Interviewer: The target is Protein C10 from Scleractinia, possibly just one domain of it: MAQNRLSNVTVEQVKAAMKEILEAFDKPQNKAKIQEIEQEAGSDLVKLLQERLPFAAEIQKEVIKCHGFSDDGDQGSLTFTHAIKLFENEDEEIASMAADLKTKFIPSLPHPPLFVPRDVT

The starting design is a 69-residue minibinder: QEEEEEEEEDEDEEIERAFRRLARKIARLYRKGRREGNEKEFYDEAYYEFQRFLFEIERRKRRRERRRQ

The predicted pose of the binder on its target:
């Protein structure tokens, strides 16, 4: 009997988890840490990703533990993201939150290059 | 034993190199998405690639723990 991990996952469970993850990214201490990572990396995209990805993953992992995705360490994270991939094609709210969540891991692409103030004193 | 500690440091260095390779791959996807204006597919590819990398790292940690017994 093969257990399908996704058979126990509901749209409501995924929505609740995603909302909490997005809220966690908005907490002042997490916003400050992301800003620190961005300042230290500057224009070095590889360095930015090397520091941002683990930080974002830790936030996601901690939240989903409270939503039934805590089994087998990072297996829960894989199950969660497979559920997102499945549901985002069927549910507009999940699709919208997934787009937002993905930008927390990978920085948003800018519109045409804009001046970014760096000399604020 | 010291040799086992050096092997653990070598494995940690290999994991770091693998993560650096992944970051470079994601950077290439980022630039491709920027050039082509195809941001949705870029974010999809990068996000899921990283999730698979995390799973692979956990699998390596389990093998390492078995060798330490």
């Amino acid at each position: 009997m093969a257990q399908n991990r996704l058979s126990n996952v509901t749209v409501e469970q995924v929505k609740a988890a995603m909302k909490e993850i997005l809220e966690a990214f908005d907490k002042p201490q997490n916003k400050a840490k992301i800003q620190e990572i961005e300042q230290e990396a500057g224009s070095d995209l590889v360095k930015l990703l090397q520091e941002r990805l683990p930080f974002a993953a830790e936030i996601q992992k901690e939240v989903i533990k409270c939503h039934g995705f805590s089994d087998d360490g990072d297996q829960g994270s894989l199950t969660f993201t497979h559920a997102i991939k499945l549901f985002e094609n069927e549910d507009e709210e999940i699709a919208s939150m997934a787009a937002d969540l993905k930008t927390k891991f990978i920085p948003s692409l800018p519109h045409p290059p804009l001046f970014v103030p760096r000399d604020v004193t | 034993q010291e040799e086992e500690e050096e092997e653990e440091e070598d494995e940690d260095e290999e994991i770091e190199r693998a993560f650096r390779r992944l970051a470079r791959k994601i950077a290439r996807l980022y630039r491709k998405g920027r050039r082509e204006g195809n941001e949705k597919e870029f974010y999809d590819e990068a996000y899921y690639e990283f999730q698979r990398f995390l799973f692979e790292i956990e699998r390596r940690k389990r093998r390492r723990e078995r060798r330490r017994q």

Where do they meet?

Designer: On a mostly helical face of the target. The binder's first helix lies along target residues L45 to P54, while its second reaches across to target T81, K85 and K102 to I106. All structures and outcomes here are computer predictions, with no experiment to confirm them.

Interviewer: The first candidate carries E16R, in the binder's first helix. What happens?

Designer: Predicted binding is essentially unchanged. Neither glutamate nor arginine keeps steady contact with the target, which may be why reversing the charge matters so little. A hydrogen bond appears between binder R34 and the backbone of target P110, but the starting sequence remains the working design.

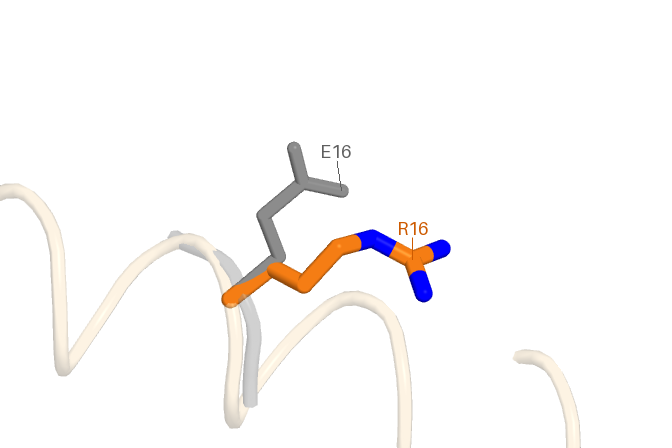
E16R, with no target residue near enough to draw; close-ups show the old side chain in gray, the new in orange and target residues in blue. Throughout, dashed lines are the polar contacts of just the one model drawn; a bond that most other predictions lack is treated as absent in the text.

Interviewer: What about F19L, a little further along that helix?

Designer: It ties by the score and is not kept. Phenylalanine rests against target Q50, L53 and P54. The smaller leucine loses L53, while binder R20 gains target Q50 and binder L54 gains target A57. Another hydrophobic side chain seems an adequate stand-in.

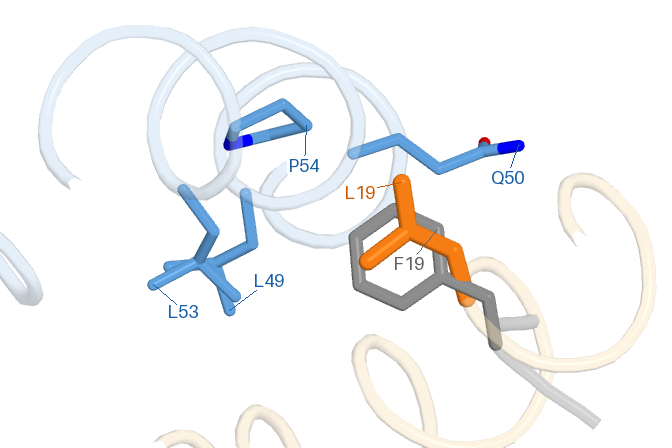
F19L beside target L49, Q50, L53 and P54.

Interviewer: And Y47N, in the second helix?

Designer: Computed binding goes down sharply. The tyrosine hydrogen-bonds to target Q60 and lies against target T81, K102 and F105. With asparagine, the binder has no reliable placement, so there are no new contacts to describe. A short amide probably cannot replace the broad ring.

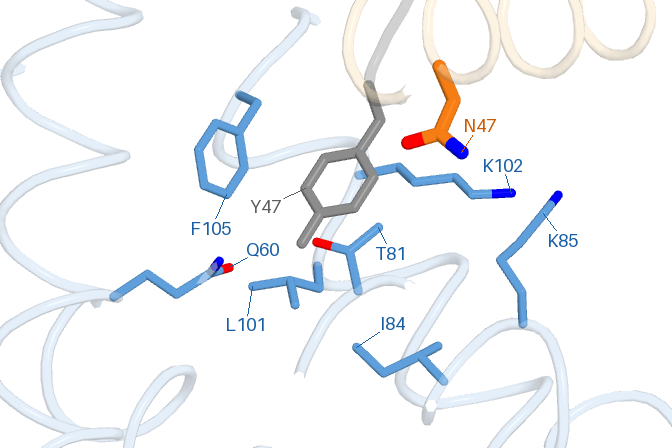
Y47N amid target Q60, T81, K102 and F105.

Interviewer: How does its neighbor respond to Y48A?

Designer: That candidate underperforms in silico. The tyrosine meets target T81, K85 and K102 and hydrogen-bonds to target E88. Lysines have long carbon stems that suit an aromatic face. Alanine offers neither ring nor hydroxyl, which plausibly explains why the predicted complex becomes uncertain.

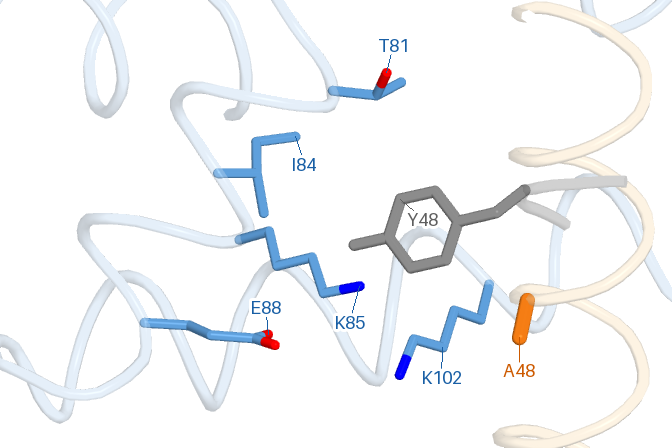
Y48A near target T81, K85, E88 and K102.

Interviewer: Suppose position 47 takes a different ring, with Y47H?

Designer: Predicted binding is much weaker, and again no dependable arrangement emerges. Histidine is aromatic, but shorter and more polar than tyrosine. Together with asparagine, it suggests that the space by target K102 and F105 needs a larger, more hydrophobic side chain.

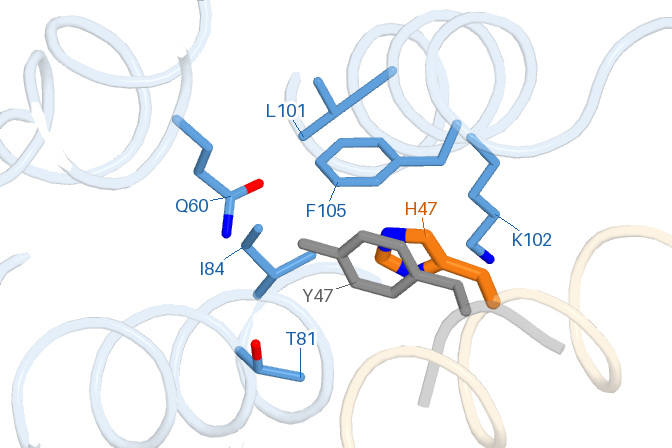
Y47H with target Q60, T81, K102 and F105.

Interviewer: What does A23L do in the first helix?

Designer: Computed binding holds level, so alanine stays. It only grazes target V46, L49 and Q50, whereas leucine presses against them. However, binder F19 loses target L53 and P54, so the gain and loss may cancel.

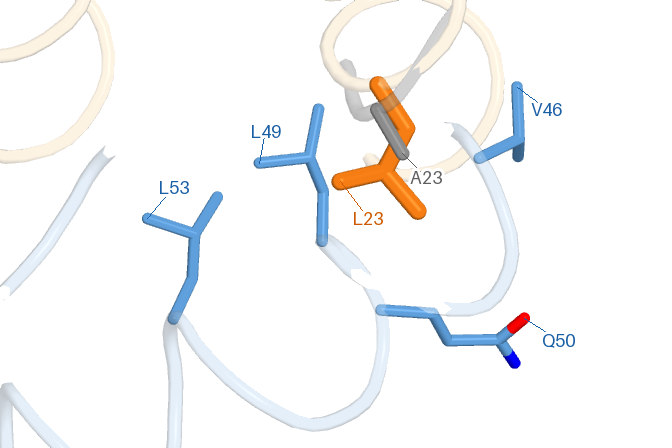
A23L facing target V46, L49, Q50 and L53.

Interviewer: And R24H, next door?

Designer: It performs about equally in silico and is set aside. Arginine and histidine both lean on target V46, a contact that apparently does not need arginine's length or charge. Binder R34 also picks up target H111, with no evident benefit.

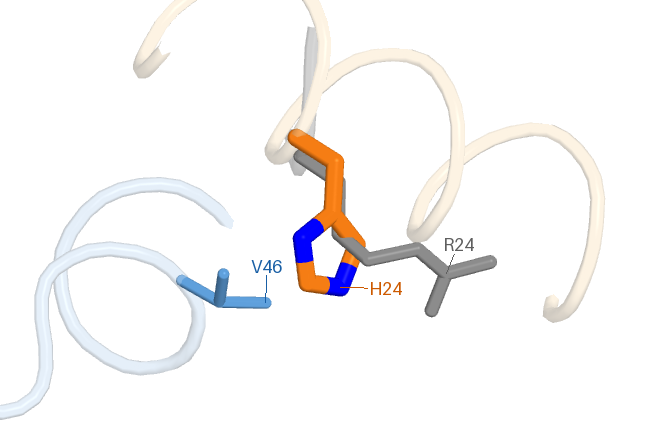
R24H next to target V46.

Interviewer: Back in the second helix, how does F50R fare?

Designer: It is inferior by the score. Phenylalanine sits against target L53, A57 and F105, a hydrophobic patch. The arginine version cannot be placed with confidence, probably because burying a charge there means shedding water with little in return.

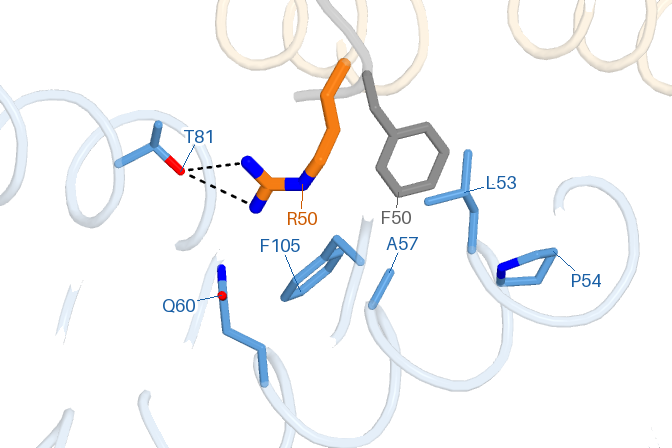
F50R among target L53, A57, Q60 and F105.

Interviewer: What comes of F19K?

Designer: Predicted binding is weaker. Where phenylalanine covers target Q50, L53 and P54, lysine merely brushes Q50, though binder A23 now reaches that glutamine too. Since leucine is tolerated, the likely problem is a charged tip that prefers water to this surface.

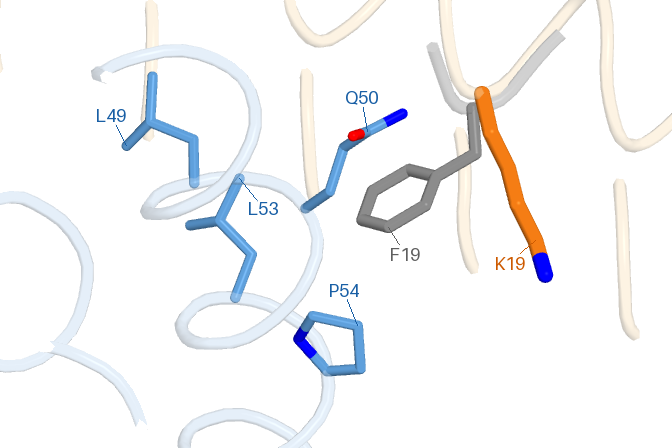
F19K by target L49, Q50, L53 and P54.

Interviewer: And the binder substitution L54Y?

Designer: There is no real difference by the score. Leucine hardly reaches target A57 and D74. Tyrosine settles against A57 and hydrogen-bonds to target E58, and binder R62 forms a salt bridge with target D74. Yet binder Y47 loses target T81, perhaps offsetting those gains. Leucine stays.

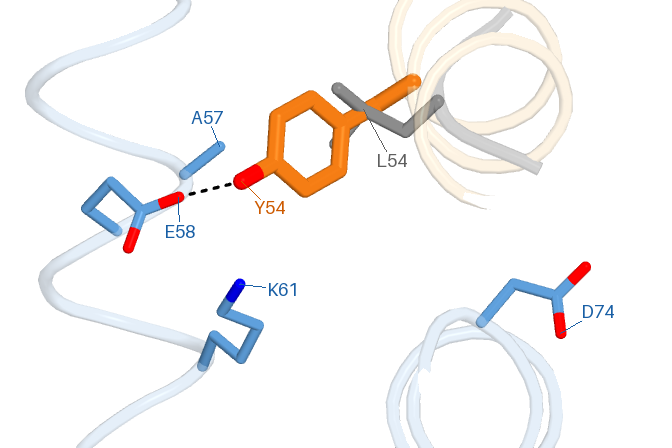
L54Y with target A57, E58, K61 and D74.

Interviewer: What is the effect of Q51K, also in the second helix?

Designer: Computed binding goes down steeply. Glutamine fits against target T81, while the lysine candidate yields no trustworthy complex. A longer, positively charged side chain may be hard to accommodate where a neutral amide sits.

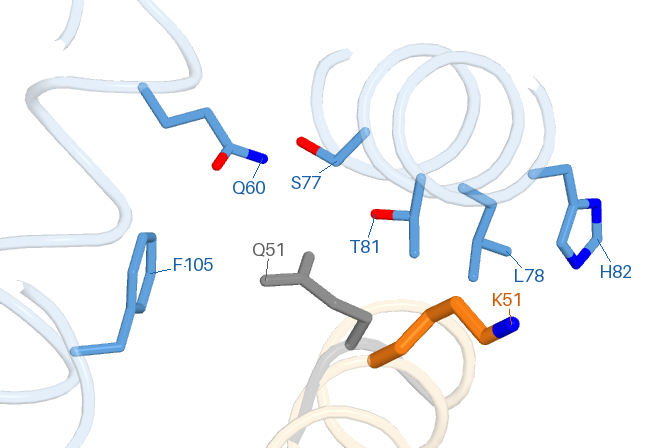
Q51K near target Q60, L78, T81 and F105.

Interviewer: How about F19Y?

Designer: It outperforms the starting sequence in silico and becomes the working design. The ring keeps target Q50 but trades L53 and P54 for L49. Binder R20, L22 and A23 gain target V46, L49 and L45, respectively. Meanwhile binder I26 loses target L49, binder A46 loses target I106, and binder Y48 loses target K102. The hydroxyl has no identified hydrogen bond, so the benefit may come from the first helix settling differently.

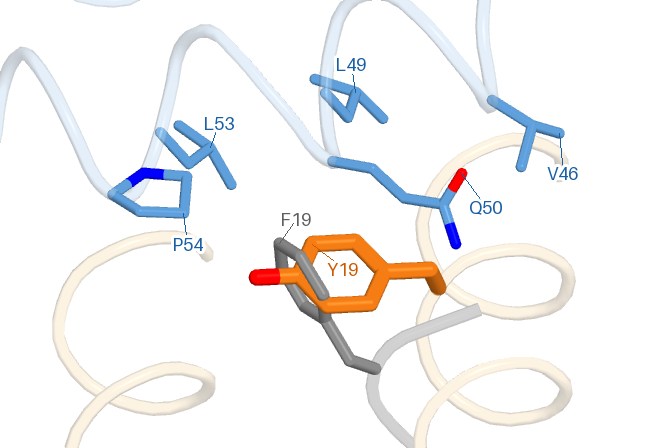
F19Y alongside target V46, L49, Q50, L53 and P54.

Interviewer: With Y19 in place, what does E16R do?

Designer: Predicted binding stays about where it is, and the substitution is dropped. Both side chains only skim target Q50, consistent with a position at the edge of the interface.

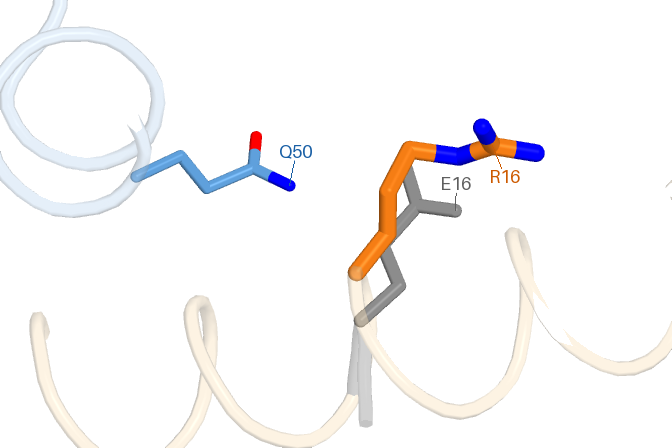
E16R beside target Q50.

Interviewer: And Q51R?

Designer: It is far inferior by the score. In the working design, glutamine hydrogen-bonds to target Q60 and rests on target T81. Arginine hydrogen-bonds to T81, but the binder shifts: its Y47 loses target T81 and L101, and its F50 loses target L49. As with lysine, length or positive charge could be responsible, and these candidates cannot separate the two.

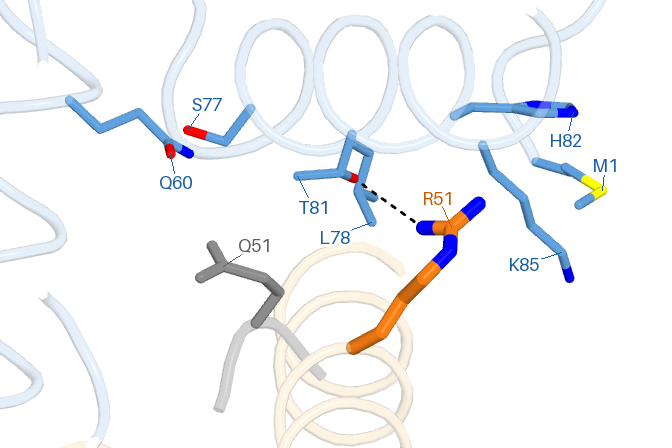
Q51R amid target Q60, L78, T81 and K85.

Interviewer: What happens with F50A?

Designer: Computed binding goes up, and the working design now carries it along with F19Y. Phenylalanine touches target L49, L53, F105 and I106 in this background, while alanine keeps only L53. But binder I26 regains target L49, binder A46 regains target I106, and binder Y48 regains target K102. Binder Y47 gives up target T81, L101 and its hydrogen bond to Q60, so that bond looks dispensable. Removing bulk may let neighbors sit more comfortably, and unlike arginine, alanine brings no charge to the hydrophobic patch.

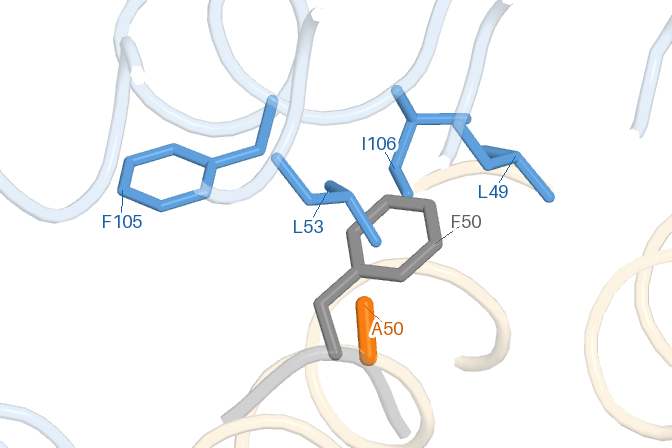
F50A facing target L49, L53, F105 and I106.

Interviewer: Does R20A, in the first helix, make a difference?

Designer: Hardly any in silico, so arginine remains. It lies against target V46, which alanine scarcely reaches, suggesting that contact contributes little. Binder R52 also moves away from the like-charged target K85, without a net gain.

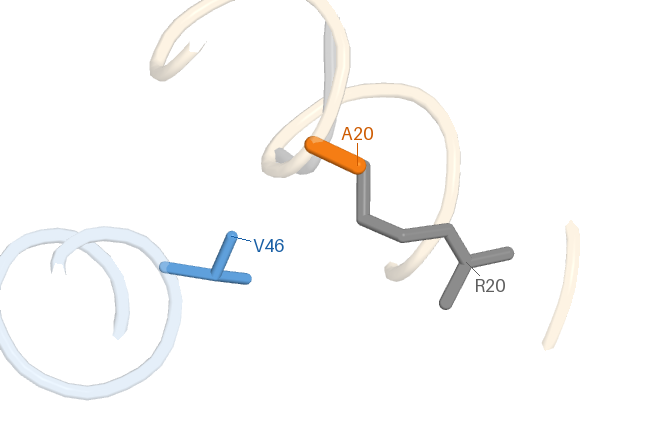
R20A next to target V46.

Interviewer: And Y19K?

Designer: Predicted binding is far weaker. Tyrosine nestles against target L49 and Q50, whereas lysine makes only glancing contact with target Q50 and P54. The helix's contacts rearrange: binder R20, A23 and R24 gain target Q50, L49 and V46, respectively, but binder L22 loses target L49 and binder A23 loses target L45. As with F19K, a flexible, charged chain seems a poor replacement for a ring.

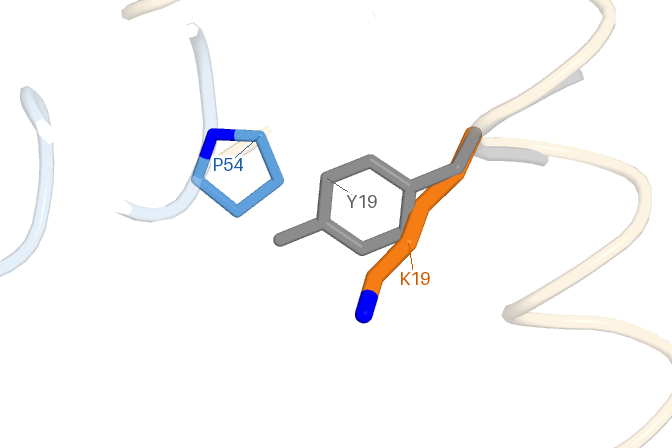
Y19K near target P54, with the old binder laid onto the new pose.

Interviewer: Which design comes out best overall?

Designer: The one combining F19Y and F50A. It is far superior to the start by the score, and its interface is predicted with confidence.

Its sequence is: QEEEEEEEEDEDEEIERAYRRLARKIARLYRKGRREGNEKEFYDEAYYEAQRFLFEIERRKRRRERRRQ

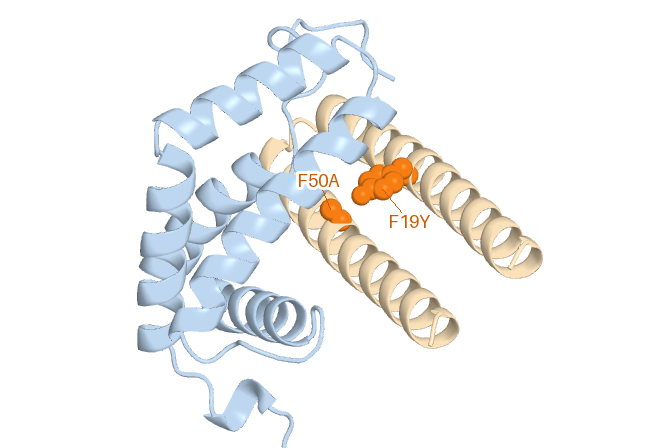
The final complex, with the target in pale blue, the binder in pale orange and side chains that differ from the start as orange spheres.

Interviewer: So what does this target want from a binder?

Designer: The predictions favor a second helix anchored by binder Y47 against target K102 and F105, binder Y48 against target T81, K85, K102 and E88, and a neutral binder Q51 at target T81. In the first helix, they favor tyrosine at position 19, against target L49 and Q50. With that tyrosine present, a small alanine at binder position 50 suits target L53 better than phenylalanine does. Binder Y30, F42 and Y43 cover the target's I106 to P110 region, though no substitution tests their importance.

Binder positions 16, 20, 23, 24 and 54 tolerate the substitutions tried, and extra contacts there bring no predicted gain. The changes to avoid, by these predictions, are shrinking the tyrosines at 47 and 48 and placing long, positively charged side chains at 19, 50 or 51.